Q: The target is small ribosomal subunit protein bS16 from the Microgenomates group, and the binder is a 75-residue minibinder.

Target: MLKIRLSRTGKKHAPHYRIVVTETRSKRDGKIVAQIGHWHPKEKQLVADHNVYLSWITQGAAPSPTVRKLFTSEN

Starting design: SLEEEAEDLREEIRDTIDSIYAKIEAYMFYYRNSGGSPEGKATMRRILIQLRKAFMKLRRVKRELAEVEAKIAQQ

Here is the predicted structure of the unmutated complex.
Amino acid sequence: MLKIRLSRTGKKHAPHYRIVVTETRSKRDGKIVAQIGHWHPKEKQLVADHNVYLSWITQGAAPSPTVRKLFTSEN
Amino acid sequence: SLEEEAEDLREEIRDTIDSIYAKIEAYMFYYRNSGGSPEGKATMRRILIQLRKAFMKLRRVKRELAEVEAKIAQQ
Repeated sequence: MLKIRLSRTGKKHAPHYRIVVTETRSKRDGKIVAQIGHWHPKEKQLVADHNVYLSWITQGAAPSPTVRKLFTSEN
Repeated sequence: SLEEEAEDLREEIRDTIDSIYAKIEAYMFYYRNSGGSPEGKATMRRILIQLRKAFMKLRRVKRELAEVEAKIAQQ
């Protein structure tokens, strides 16, 4: 099953997230098959191509509620 | 264990619902933005097929959860 989720990264005092597509057959984190962007919560900045996100959705990926809300607030 | 099976099924239901919302949003995006192009219509058809499959899966997994919950109640 393909999922789209945030993966925490960043420097000390400047946390941010990668937006990653993972493949898993269980509850455990699966292998990352793509990185489609970044989310910077302090700056409230989404760095991602909305068309890439939609392409993964049309391939059957299931975004987490947090990821879905990020992309729907961007139009 | 039966309790683990139930929790796995509940997570699958949540993931399936998240995917359905994302597909509806993708469908509406292409509906508004494709201008009726053959490529846009083909993508929208693919999304509808995936939505049908997702609703069928949701019904199956909910039925499986009810069966597991019944077995737990017999313990």

How does the starting design sit?

A: Mostly on its first helix. Binder D18, S19, A22 and F29 rest against target P65, A62, I57/P63 and L54, respectively, while Y21 and E25 meet target R68. Binder D8 forms a salt bridge with target K27, and E11 and D15 do so with K3. From the second helix, I47 touches target T58. All structures and outcomes here are computed, not measured.

Q: Binder A22 lies against target I57 and P63. What does A22R do?

A: It is predicted to weaken binding. The mutant has no reliable pose, but arginine is probably too long and polar for this largely nonpolar spot.

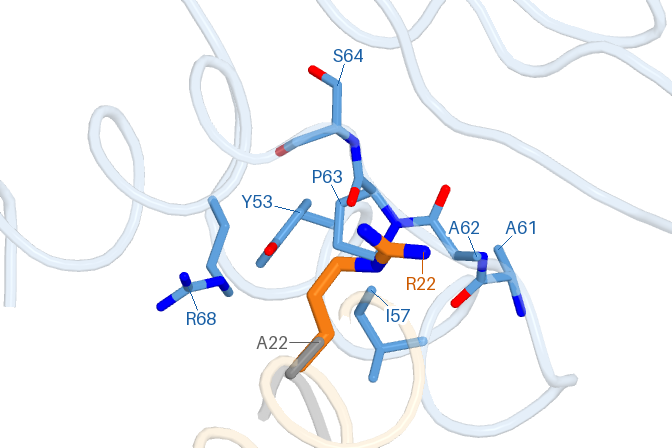
A22R laid onto the earlier pose near target I57 and P63, with the old side chain gray, the new one orange and target residues blue. In every panel, a dashed line is a polar contact in that particular model; the text follows the consensus of the predictions, so the two can differ.

Q: What about Y30W with Q50H? Binder Y30 grazes target L54 and T58, and Q50 grazes T58 and G60.

A: The pair is expected to hurt. No dependable complex emerges, and neither mutation can be singled out.

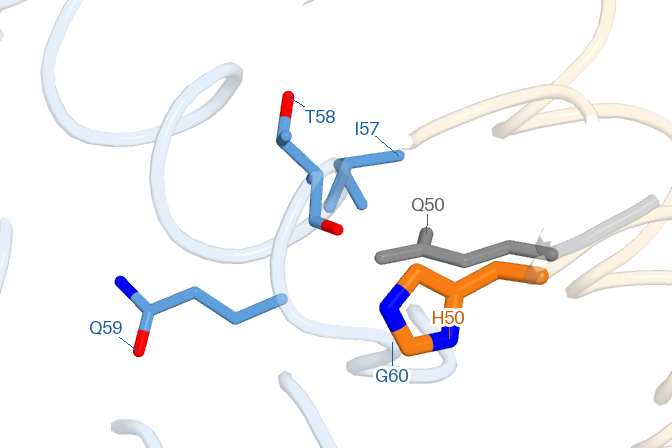
Q50H near target T58, Q59 and G60.

Q: And A26W, where the binder's alanine lightly brushes target L54 and I57?

A: This mutant is expected to be a weaker binder. Its placement is uncertain, though a plausible reason is that the indole needs more room than the gap offers.

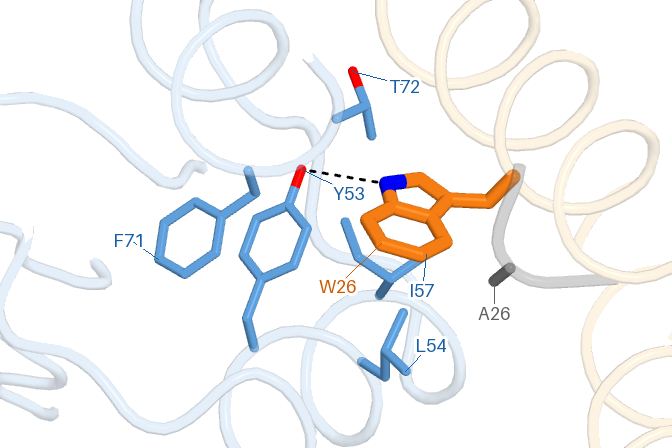
A26W beside target L54 and I57.

Q: On the binder's second helix, K57 only just reaches target M1. What happens with K57R?

A: It is predicted to strengthen binding, and this mutant becomes the working design. Arginine still hardly meets M1, but binder K23 now lies against target G60 and hydrogen-bonds to the backbone of G60 and A61. That may account for the gain, although the local contacts do not explain how it arises.

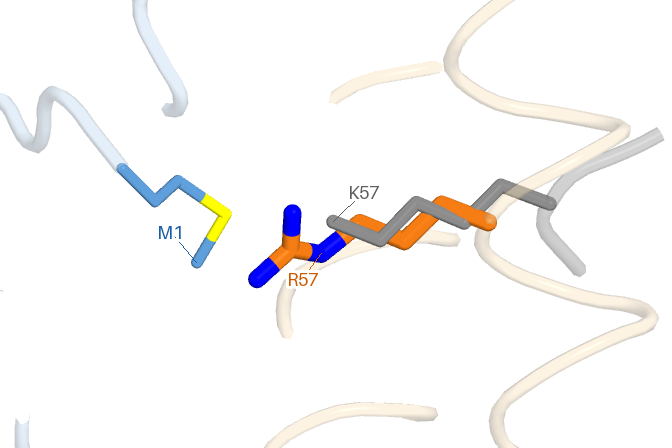
K57R beside target M1.

Q: Back at binder A22, against target I57 and P63, how does A22D fare?

A: It is predicted to be strongly deleterious, with no trustworthy pose. Burying a carboxylate without a partner is costly, so this result and A22R together suggest a site for something small and uncharged.

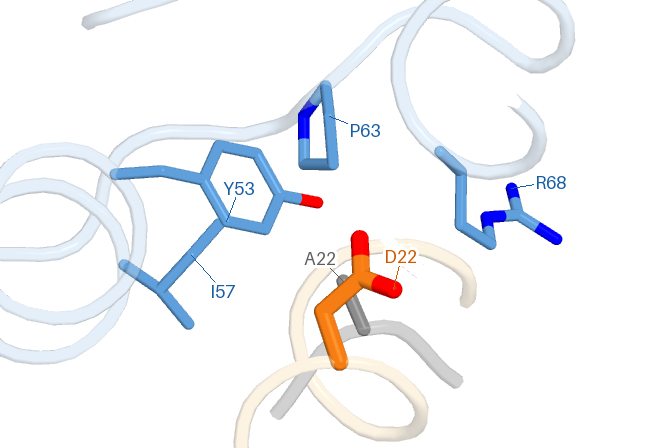
A22D near target I57, P63 and R68.

Q: Binder F29 rests on target L54, and binder T43 skims target T58. What of F29Y with T43K?

A: Together they are predicted to improve binding, and both join the working design. Y29 keeps L54 and adds target H50, while K43 remains at the fringe of T58. The added contact could contribute, but the two mutations' effects cannot be separated.

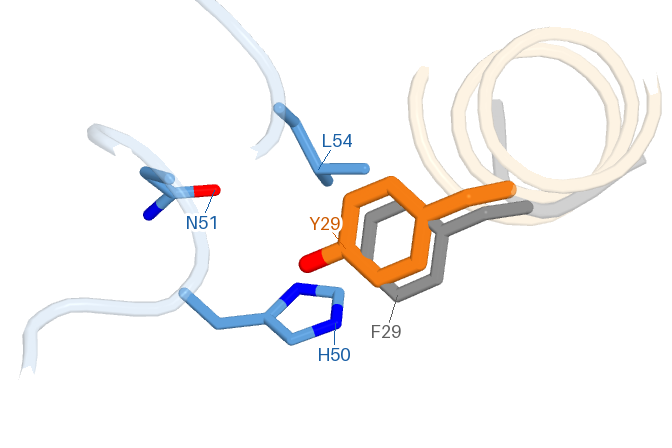
F29Y near target H50, N51 and L54.

Q: Binder D18 sits against target P65. What does D18A do?

A: It is expected to help greatly, and it is carried forward. Alanine keeps the P65 contact, and a methyl group probably suits the nonpolar proline ring better than a carboxylate that prefers water. Binder Y29 loses target H50, so that contact appears dispensable.

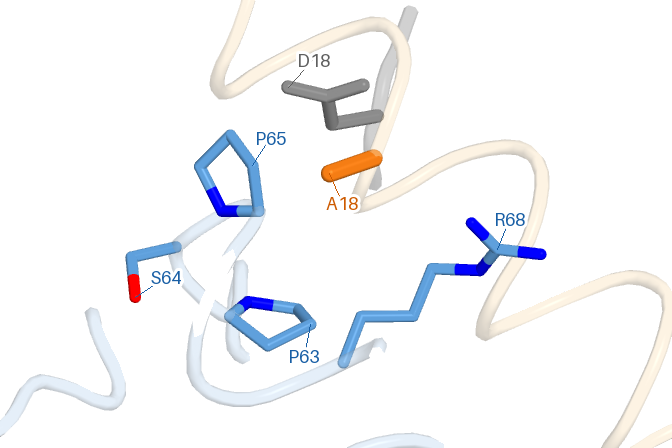
D18A near target S64 and P65.

Q: What about S19L, where the binder's serine touches target A62?

A: It is predicted to impair binding severely. The mutant cannot be placed with confidence; the helix may run too close to this target loop to admit a branched side chain.

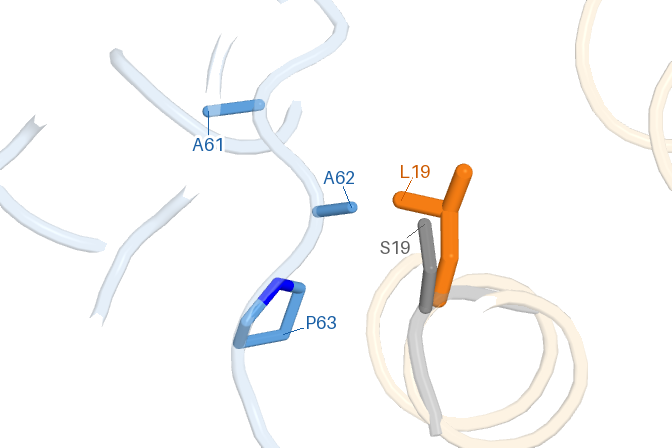
S19L beside target A61, A62 and P63.

Q: And S19M, replacing the same serine against target A62?

A: This is expected to be a much weaker binder, again without a reliable pose. Methionine is unbranched and flexible, which points to size, or loss of the hydroxyl, more than to branching.

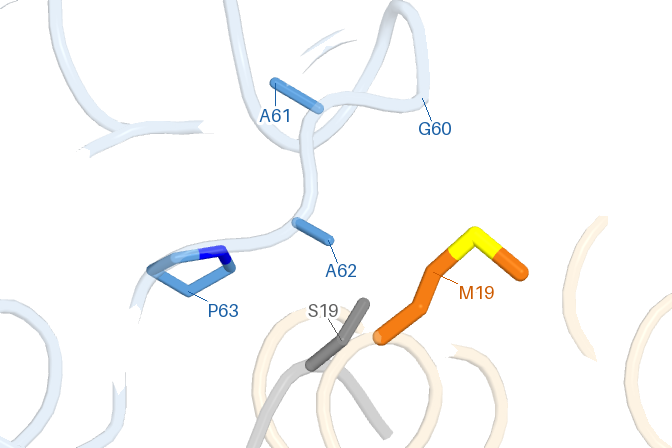
S19M beside the target loop from G60 to P63.

Q: Suppose S19F comes with Y21T. Binder S19 meets target A62, and Y21 lies along target R68.

A: The combination is predicted to weaken binding sharply, and it yields no convincing complex. Phenylalanine fits the pattern of crowding at position 19, but removing the ring beside R68 may also cost something.

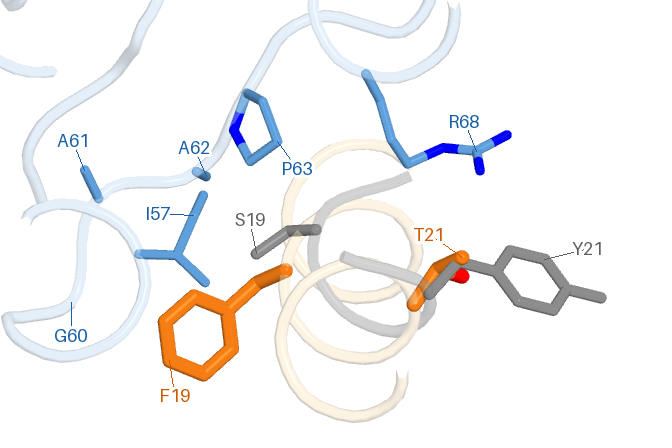
S19F and Y21T near target A62 and R68.

Q: Binder R14 scarcely reaches target P65, and Y29 leans on target L54. How do R14Y and Y29L fare together?

A: They are expected to hurt badly. Yet Y14 settles against P65, L29 keeps L54, and binder Y30 gains a hydrogen bond to target T58. The contacts do not explain the loss.

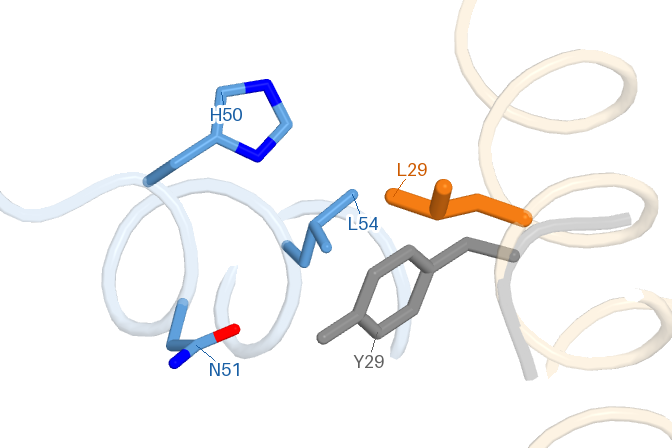
Y29L near target H50, N51 and L54.

Q: Binder E25 forms a salt bridge with target R68. What does E25D do?

A: It is predicted to be highly deleterious, even though the salt bridge survives. Aspartate is one methylene shorter, so it may reach R68 only with poorer geometry.

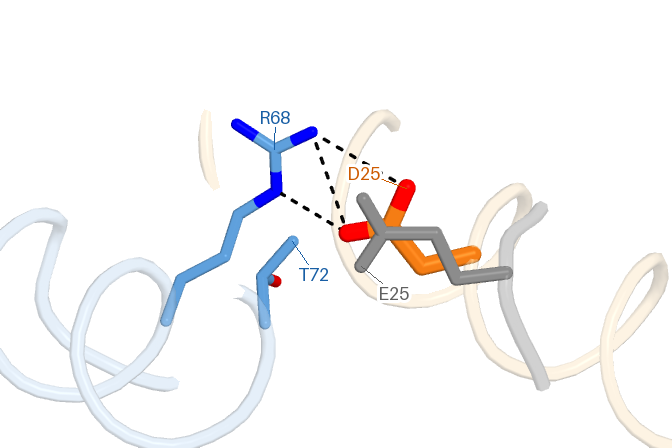
E25D near target R68 and T72.

Q: What about Y21Q with K23Y? Binder Y21 lies along target R68, while K23 touches target I57 and G60 and hydrogen-bonds to the G60 and A61 backbone.

A: The pair is predicted to impair binding. Q21 still touches R68 and adds a hydrogen bond to it. Y23 keeps I57 and the bond to G60, but loses the A61 bond and the packing against G60. Binder Y30 gains target T58, while binder R46 and Q50 lose target T58 and Q59, respectively. A looser hold on the loop is one possible cause, though either mutation could be responsible.

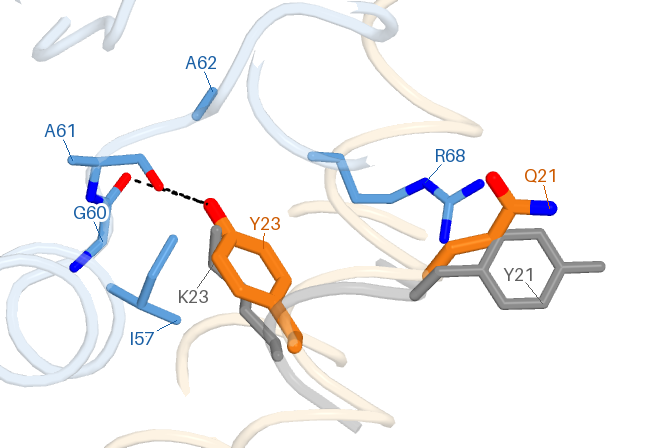
K23Y and Y21Q near target I57, G60, A61 and R68.

Q: And K23F alone, replacing that lysine at target I57, G60 and A61?

A: A weaker binder is expected. The ring touches I57 and G60 but makes neither backbone hydrogen bond, and binder Y30 again gains target T58 as R46 loses it. Lysine's amine probably serves the loop's carbonyls better than either aromatic side chain does.

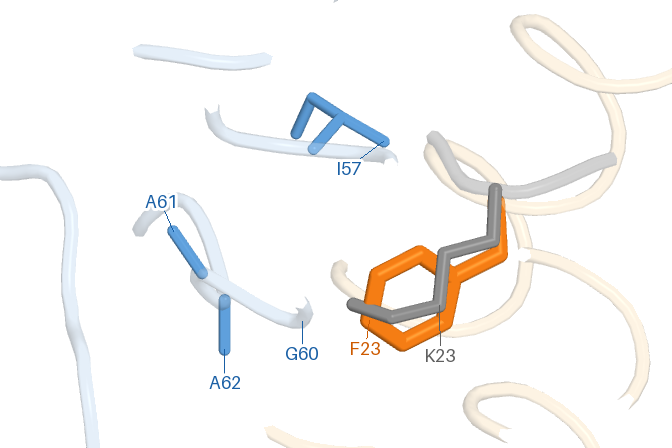
K23F near target I57, G60 and A61.

Q: Binder Y29 leans on target L54. What happens with Y29T?

A: It is predicted to be neutral, and the working design keeps tyrosine. Threonine still meets L54, and binder Y30 gains a hydrogen bond to target T58. A ring seems unnecessary here, which casts suspicion on R14Y in the earlier pair without clearing Y29L.

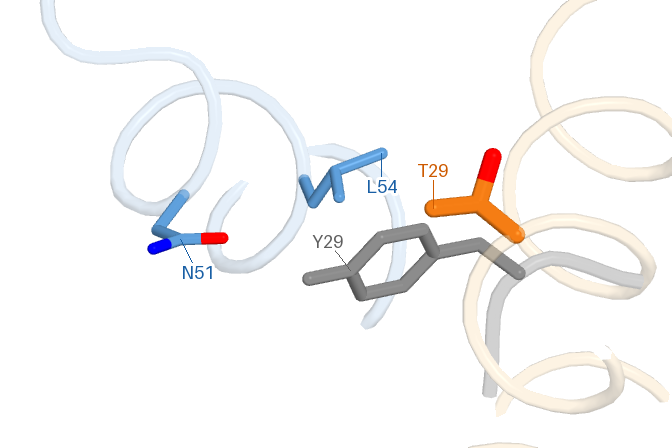
Y29T beside target N51 and L54.

Q: Binder A18 rests on target P65. How does A18Y fare?

A: It is predicted to weaken binding greatly. Tyrosine still touches P65 and binder D15 gains a salt bridge with target K3, but binder K23 loses target I57. The bulky ring may shift the helix out of its close fit.

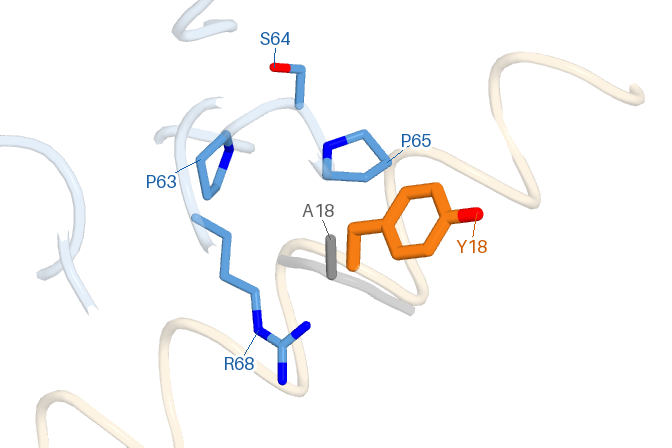
A18Y near target P63, S64, P65 and R68.

Q: Which design comes out best overall?

A: The one carrying D18A, F29Y, T43K and K57R. It has a confidently modelled interface and is expected to be a much stronger binder than the starting design.

Final design: SLEEEAEDLREEIRDTIASIYAKIEAYMYYYRNSGGSPEGKAKMRRILIQLRKAFMRLRRVKRELAEVEAKIAQQ

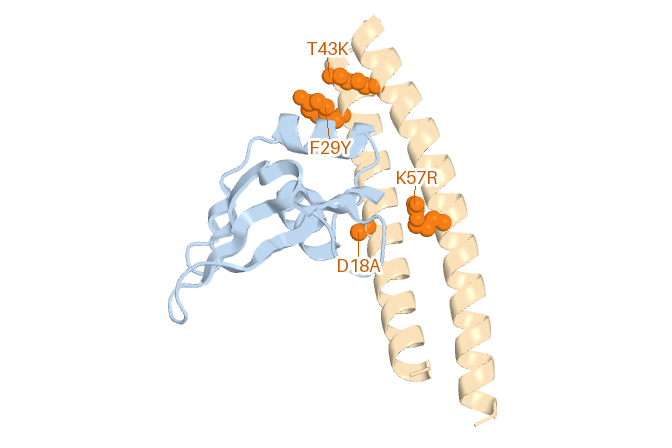
The final complex, with the target pale blue, the binder pale orange and the mutated side chains as orange spheres.

Q: What does this target want from a binder?

A: The predictions favor a helix lying close against the target stretch from I57 to P65, with small side chains facing it: alanine at binder positions 18 and 22, serine at 19 and alanine at 26. Around these, they favor lysine at 23 to bond with the backbone of target G60 and A61, and glutamate at 25 to pair with target R68, which binder Y21 also touches. Position 29 meets target L54 about equally well with tyrosine or threonine. On the second helix, K43, R46, I47 and Q50 line target T58 to G60, and arginine is preferred to lysine at 57, near target M1. The changes to avoid are bulk at 18, 19 or 26, aspartate at 18, charge at 22, an aromatic ring at 23 and a shorter acid at 25.